The target is a homeobox-domain-containing protein from Conidiobolus coronatus.

Target sequence: MNGRLRSRSQSKSFLPRRKRVTTKQLQVLNEQFKKNPFPSIEQRSKLSDILDISAKSIQIWFQNKRQTIRNNY

Starting nanobody, numbered sequentially along the chain: QVQLVESGGGLVQAGGSLRLSCAASGIALEFYTVAWYRQDPGKQRALVARITSRGSTNYDDSVKGRFTISRDNAKNTVHLQMNSLKPEDTAVYYCNAELPGIGTEYWGQGTQVTVSS

The two are predicted to dock like this:
């Protein structure tokens, strides 16, 4: 059961939670990838705020998407 | 592919009401700032109303108190309730969705609103 009680006071959490990108979030990410597969640091930060996904996860998502396209040729 | 489709326009007598709808496919509008613009032929589009992803709204002074913008994220739609319509509200109304701070935007094809005296 996923608890809603994730607290800001958890100063010692060393295990990142796996977060699934929702279908709605994925639609936004896919549309942005089509427009720019190489978002800047600033663009990733803005996407992070918009989607409530960490900037690091967004960076990794774009990296993985680019790799997927290359590998599927 | 992304599509915004406006509906609800038409002919109405002055003092009447219309409800415009903007339905999106291919994007989740909940992440976008959505706006209604209106345009007379040969003129630039003018902002009528805007609603942010967090629900904050802004209105052009000419429509304050008469028009209400709202969003329904579950249905992926945005609406413009237009009350106390005046002949000067006659225009083509366009839906716009913009991804805040990034600048990606989409436009609908527009819906005609005609207010007769």
């Amino acid at each position: 059961m996923n608890g809603r009680l994730r607290s800001r006071s958890q100063s010692k959490s060393f295990l990142p939670r796996r977060k699934r990108v929702t279908t709605k979030q994925l639609q936004v990410l896919n549309e942005q990838f089509k427009k720019n597969p190489f978002p800047s640091i600033e663009q990733r930060s803005k996407l992070s705020d918009i989607l409530d996904i960490s900037a690091k996860s967004i960076q990794i998502w774009f990296q993985n998407k680019r790799q997927t396209i290359r590998n599927n040729y | 592919q992304v599509q915004l489709v406006e509906s609800g326009g038409g002919l109405v007598q002055a003092g009447g009401s219309l409800r415009l709808s903007c339905a999106a496919s291919g994007i989740a509008l909940e992440f976008y700032t959505v706006a209604w613009y209106r345009q007379d032929p040969g003129k630039q589009r003018a902002l009528v109303a805007r609603i942010t992803s967090r629900g904050s709204t802004n209105y052009d002074d000419s429509v304050k108190g008469r028009f209400t913008i709202s969003r329904d994220n579950a249905k992926n739609t945005v609406h413009l309730q237009m009350n106390s319509l005046k002949p000067e509200d006659t225009a083509v109304y366009y839906c716009n969705a913009e991804l805040p701070g990034i600048g990606t935007e989409y436009w609908g094809q527009g819906t005609q609103v005609t207010v007769s005296s």

Nothing here was tested at the bench: every structure and every effect on binding is a model's prediction.

The first design, p.Phe31Val/p.Pro100Ile, comes out far behind the starting sequence in the prediction. In the parent, the binder's Phe31 in CDR1 lies against target Lys24, Gln25, Val28, Ile50 and Leu51, while Pro100 in CDR3 rests on target Ile50. The mutant cannot be placed reliably. Valine is probably too short to cover that patch, and removing proline may also loosen CDR3.

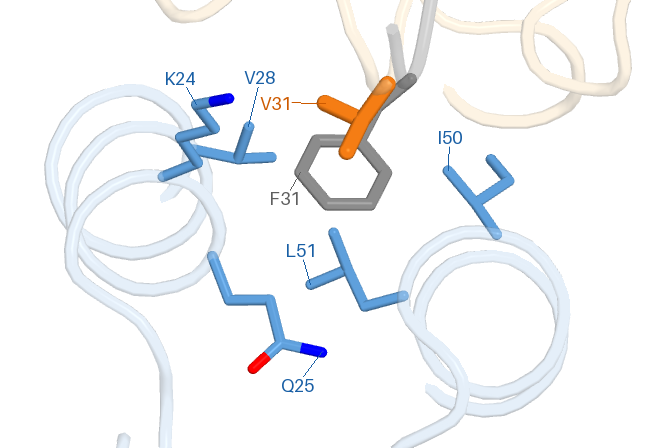
Close-up of p.Phe31Val with target Lys24, Val28, Ile50 and Leu51, showing the old side chain in gray, the new one in orange and target residues in blue. Each close-up shows one of several predicted models, with close polar atoms joined by dashes; the discussion ignores those that don't recur across predictions.

On its own, p.Gly101Asp is expected to hurt. This CDR3 glycine hydrogen-bonds through its backbone to target Lys46. Aspartate keeps the bond and adds side-chain contact with the lysine, so the contacts do not explain the loss. Perhaps the loop needs the backbone freedom of glycine.

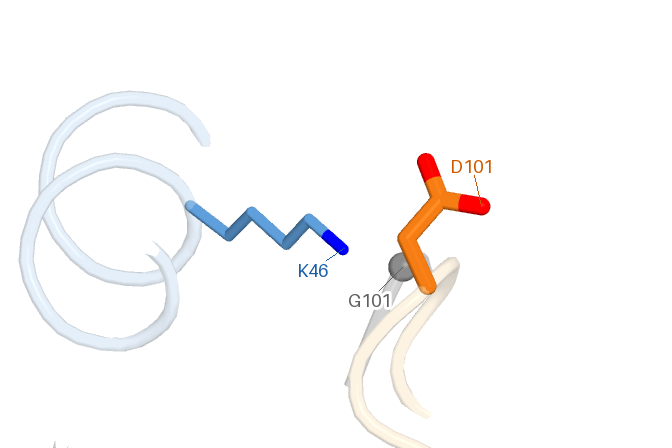
Position 101 in p.Gly101Asp, beside target Lys46.

At the same position, p.Gly101Leu gives a large predicted loss. No dependable binding mode emerges, so the bond to target Lys46 cannot be followed. Together with the aspartate result, this suggests that the loop tolerates a side chain poorly here, whether charged or hydrophobic.

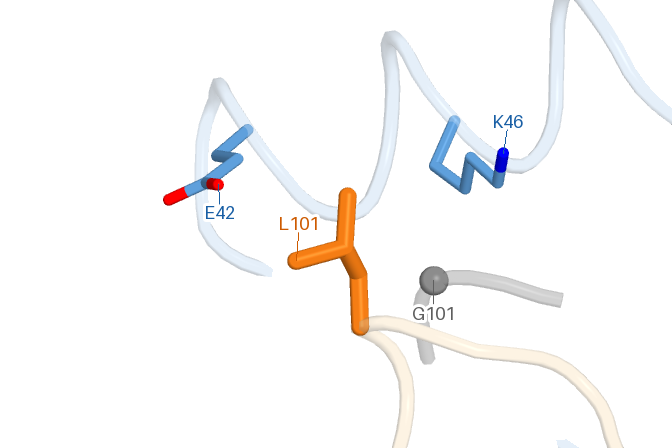
The p.Gly101Leu site with target Glu42 and Lys46.

With p.Phe31Asn/p.Ile102Glu, the modelled interaction gets much weaker. The parent's Ile102, in CDR3, sits against target Lys46 and Leu47, and the mutant's placement is uncertain. Both mutations put polar groups where nonpolar side chains met the target, which plausibly costs hydrophobic burial, even with a lysine near the new glutamate.

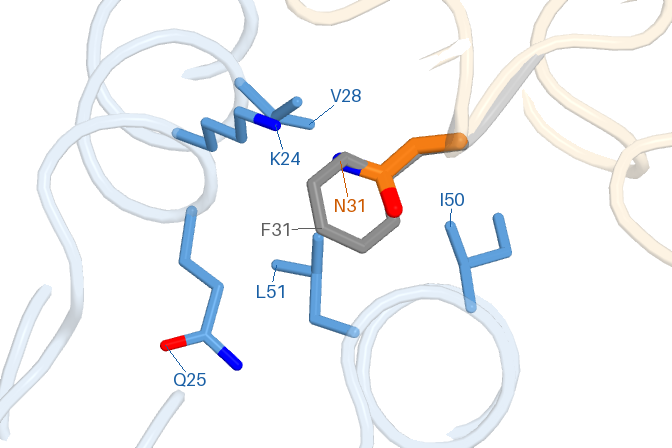
The p.Phe31Asn mutation overlaid on the parent's pose, near target Val28, Ile50 and Leu51.

The pair p.Glu30Leu/p.Phe31Tyr is predicted to be deleterious. The binder's Glu30 in CDR1 forms a salt bridge with target Lys24, which leucine cannot make, and tyrosine brings a hydroxyl to a largely nonpolar patch. Either could be responsible, and the modelled complex is too uncertain to say more.

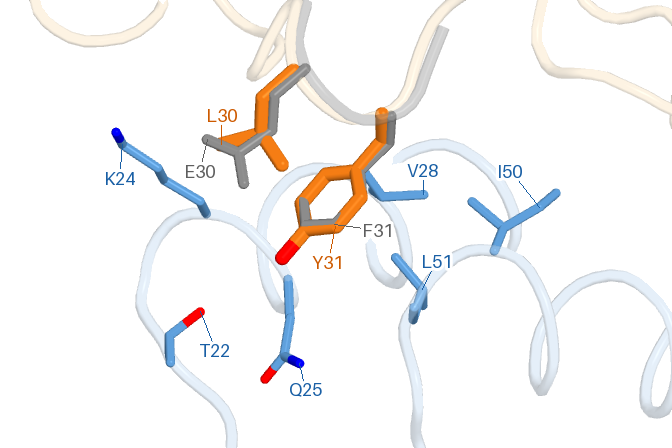
Mutations p.Glu30Leu/p.Phe31Tyr with target Lys24, Gln25, Val28, Ile50 and Leu51.

Next, p.Ile27Ser/p.Phe31Val is expected to hurt badly. The binder's Ile27 only grazes target Gln27 and Glu31, though it may help shape CDR1. Again the model finds no convincing arrangement. Valine at 31 has now accompanied large losses with different partners, making the missing ring the likelier cause.

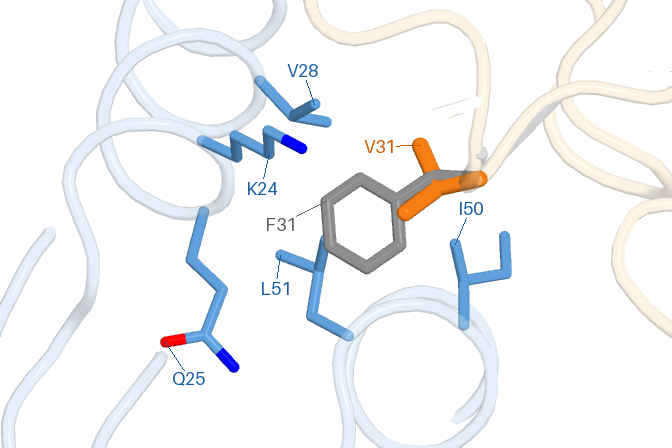
The p.Phe31Val site facing target Lys24, Gln25, Val28, Ile50 and Leu51.

The single mutation p.Thr104Ser comes out ahead in the prediction. In CDR3, Thr104 hydrogen-bonds to target Gln32 and leans on target Lys35, whereas serine hydrogen-bonds to both. Dropping the methyl group may let the hydroxyl orient better between these polar partners. This design becomes the parent sequence.

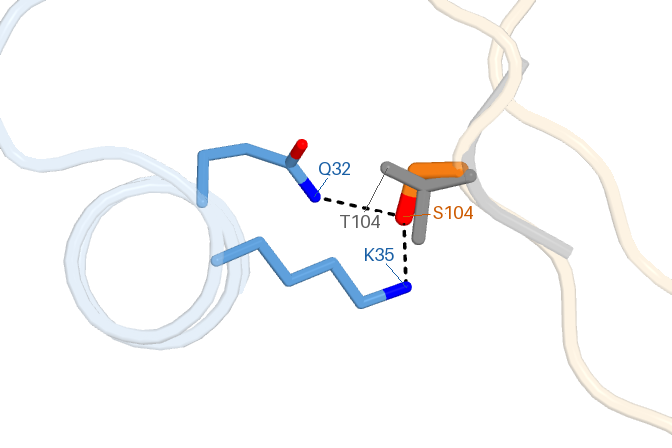
Position 104 in p.Thr104Ser, with target Gln32 and Lys35.

Against that parent, p.Gly26Lys/p.Ile102Gln is a large predicted loss. The binder's Gly26 in CDR1 is only marginally in contact with target Gln27 and Glu31, while Ile102 has a firm seat on target Lys46 and Leu47. The mutant has no trustworthy pose. As with glutamate, I suspect the polar residue at 102, though the lysine may contribute.

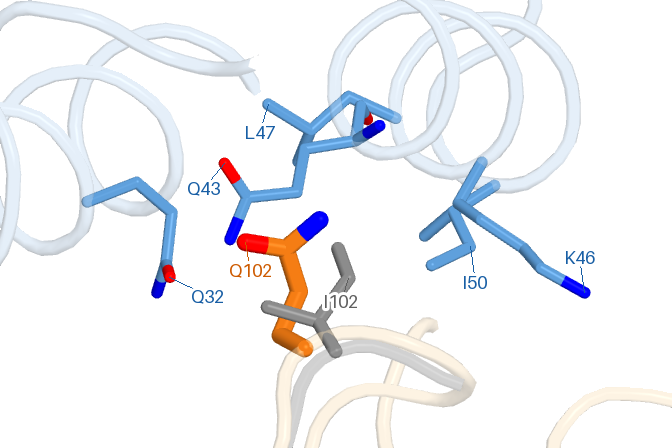
The p.Ile102Gln mutation superposed on the parent's pose, near target Gln43, Lys46 and Leu47.

At the same positions, p.Gly26Arg/p.Ile102Leu is predicted to be beneficial. The binder's Arg26 makes no lasting contact. Leu102 keeps target Lys46 and Leu47, reaches Gln43, and hydrogen-bonds through its backbone to target Gln32. The interface also shifts: binder Tyr32 gains a hydrogen bond to target Glu31, while binder Val2, Leu99 and Pro100 lose their packing against target Glu31, Val28 and Ile50, respectively. Leucine, still hydrophobic but branched farther out, may fit better, although its effect is not isolated. Both mutations pass into the parent sequence.

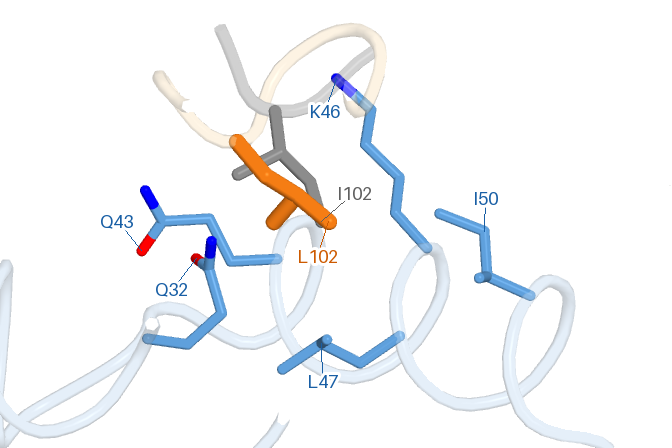
The p.Ile102Leu site with target Gln32, Gln43, Lys46 and Leu47.

In CDR1, p.Glu30Asp/p.Tyr32Pro makes the modelled interaction far weaker, and the binding mode becomes unclear. Aspartate keeps the charge but may fall short of target Lys24. Proline cannot supply the tyrosine's hydrogen bond to target Glu31 and could distort the loop.

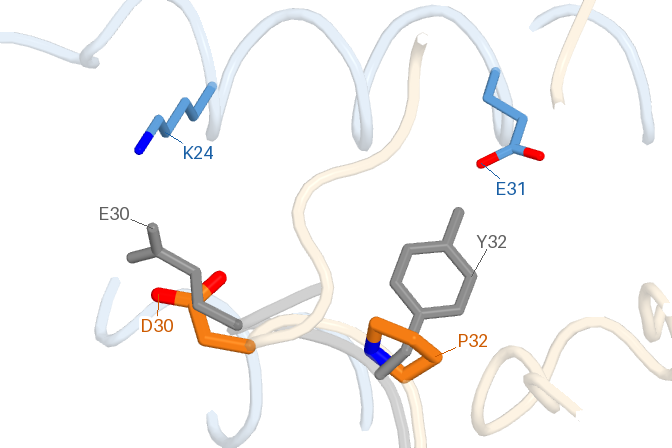
Mutations p.Glu30Asp/p.Tyr32Pro laid over the parent's pose, with target Lys24 and Glu31.

The combination p.Arg54Lys/p.Pro100Ala is predicted to be neutral. In CDR2, Arg54 just brushes target Asp49, whereas lysine hydrogen-bonds to that residue's backbone. The binder's Pro100 by now only skims target Lys46, and alanine is similarly loose against Lys46 and Ile50. Either both changes matter little or they cancel, and the parent stays.

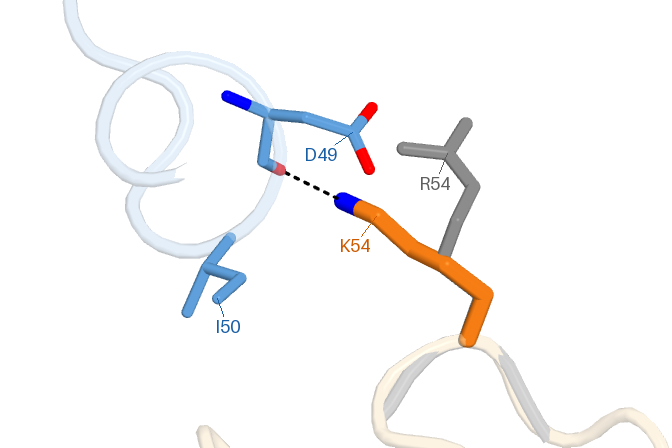
Position 54 in p.Arg54Lys, beside target Asp49 and Ile50.

With p.Ser104Gly, the prediction is about level. In the current parent, Ser104 hydrogen-bonds to target Glu31 and Gln32, while glycine manages only a glancing contact with target Lys35. The hydrogen bonds from binder Tyr32 and Leu102 also go, and binder Val2 returns to target Glu31. The contacts do not explain why so much can be lost without penalty, but small size may count for more at 104 than the hydroxyl. Serine is retained.

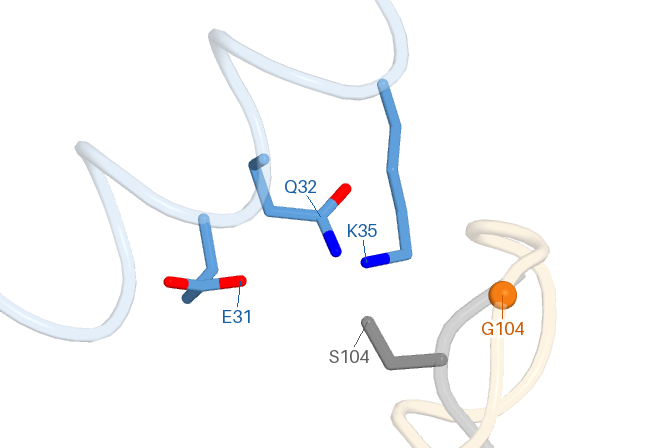
The p.Ser104Gly site with target Glu31, Gln32 and Lys35.

The design p.Phe31Met/p.Leu99Trp falls far behind in the prediction, with no well-defined complex. Methionine is hydrophobic but lacks the flat, rigid face that Phe31 offers the target. Tryptophan may be too bulky where Leu99, in CDR3, meets target Ile50.

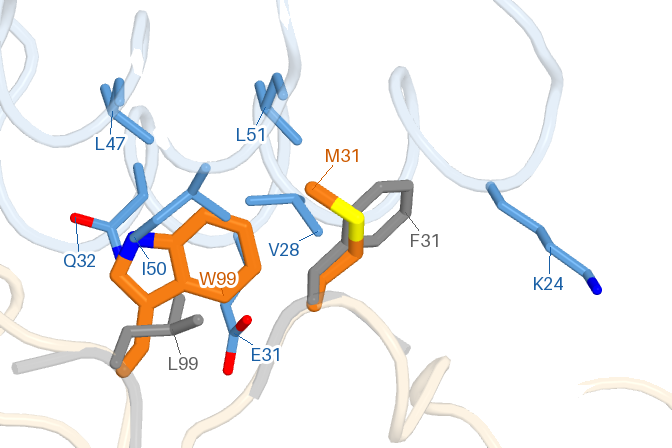
Mutations p.Phe31Met/p.Leu99Trp superposed on the parent's pose, among target Val28, Leu47, Ile50 and Leu51.

The more conservative p.Phe31Tyr/p.Leu99Ile gives a predicted loss. The binder's Tyr31 touches the same residues as phenylalanine did, and Ile99 keeps target Ile50 while adding Lys46. Binder Leu102 trades its backbone hydrogen bond to target Gln32 for simple contact, and Ser104 settles against target Lys35. Burying the tyrosine hydroxyl or nudging CDR3 could account for the result. The lost bond alone is an unlikely explanation, since p.Ser104Gly shed it at no apparent cost.

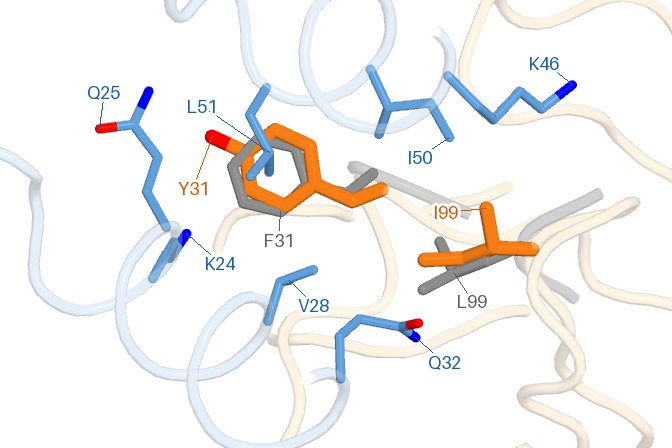
Mutations p.Phe31Tyr/p.Leu99Ile with target Lys24, Val28, Lys46, Ile50 and Leu51.

Within CDR3, p.Leu99Tyr/p.Ser104Arg is predicted to be strongly deleterious, and the model cannot settle on a placement. Tyrosine enlarges the side chain facing target Ile50. Arginine replaces the small serine bonded to target Glu31 and Gln32, and brings positive charge near target Lys35. Crowding at either site is plausible.

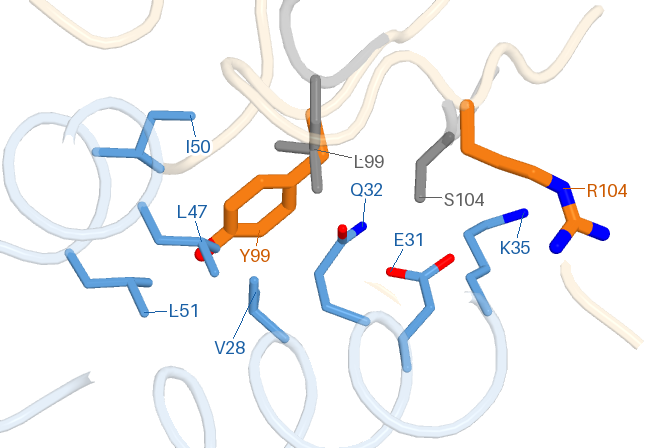
Mutations p.Leu99Tyr/p.Ser104Arg overlaid on the parent's pose, with target Glu31, Gln32, Lys35 and Ile50.

By itself, p.Leu102His is expected to hurt a great deal. The leucine nestles against target Gln43, Lys46 and Leu47, and with histidine no reliable pose remains. This result isolates position 102. Read alongside the glutamate and glutamine designs, it suggests that the site needs an aliphatic side chain.

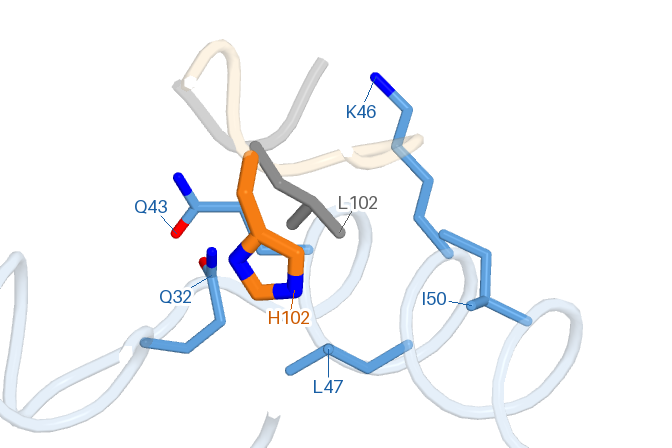
The p.Leu102His mutation laid over the parent's pose, near target Gln32, Gln43, Lys46 and Leu47.

For p.Phe31Val/p.Gly101Tyr, the predicted loss is large. The binder's Val31 only brushes target Val28 and Ile50, giving up most of the ring's footprint. Tyr101 lies against target Lys46, where glycine now makes only light contact. Binder Ala28 and Tyr32 gain hydrogen bonds to target Gln27, and Glu30 gains packing against target Lys24. These additions apparently cannot offset mutations at positions that have both looked sensitive.

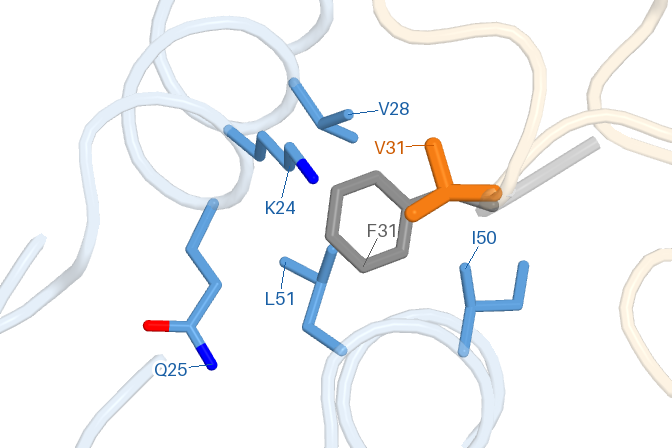
Position 31 in p.Phe31Val, with target Lys24, Gln25, Val28, Ile50 and Leu51.

With p.Ala28Tyr/p.Arg54Lys, the modelled interaction gets stronger. Like alanine, the binder's Tyr28 in CDR1 contacts target Lys24, but its ring offers more surface to the lysine's aliphatic stem. Lys54 again hydrogen-bonds to the backbone of target Asp49 and now also rests against that residue. Since Lys54 was neutral when paired with Ala100, tyrosine may be the larger contributor, but neither mutation is tested alone. Both are kept.

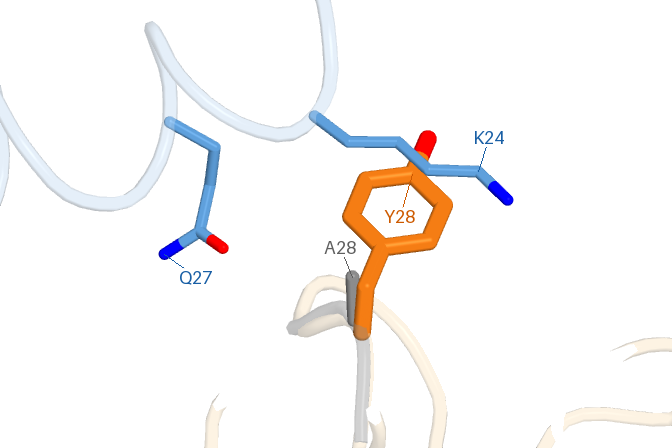
The p.Ala28Tyr site with target Lys24 and Gln27.

That design is the best of the run. It carries p.Gly26Arg/p.Ala28Tyr/p.Arg54Lys/p.Ile102Leu/p.Thr104Ser, has a confidently modelled interface, and comes out far ahead of the starting nanobody in the prediction.

Final sequence: QVQLVESGGGLVQAGGSLRLSCAASRIYLEFYTVAWYRQDPGKQRALVARITSKGSTNYDDSVKGRFTISRDNAKNTVHLQMNSLKPEDTAVYYCNAELPGLGSEYWGQGTQVTVSS

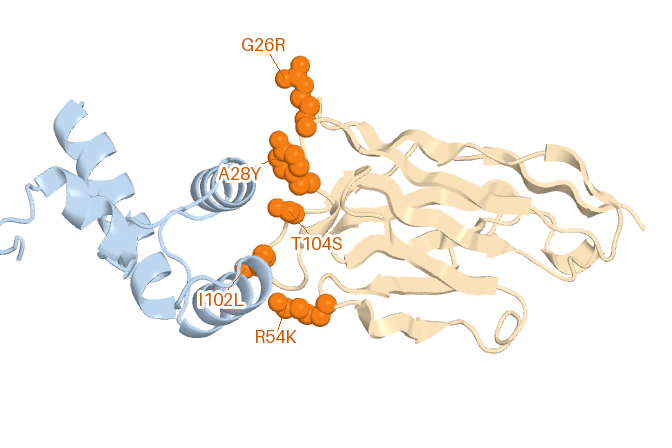
The whole final complex, with the target in pale blue, the binder in pale orange and side chains that differ from the start as orange spheres.

On this helical surface, the predictions favor a hydrophobic center with polar contacts around it. The center is the binder's Phe31 over target Val28, Ile50 and Leu51, supported by Leu99 against target Ile50 and Leu102 against target Gln43, Lys46 and Leu47. Around these, binder Glu30 and Tyr28 engage target Lys24, and Lys54 reaches target Asp49. The hydroxyls of binder Tyr32, Ser104 and Tyr106 meet target Glu31, with Ser104 also bonding to target Gln32.

The predictions also favor keeping glycine at binder position 101 and a small residue at 104. They argue against polar residues at 102 and, less directly because these changes always come in pairs, against replacing Phe31, altering Glu30 or putting an aromatic ring at 99.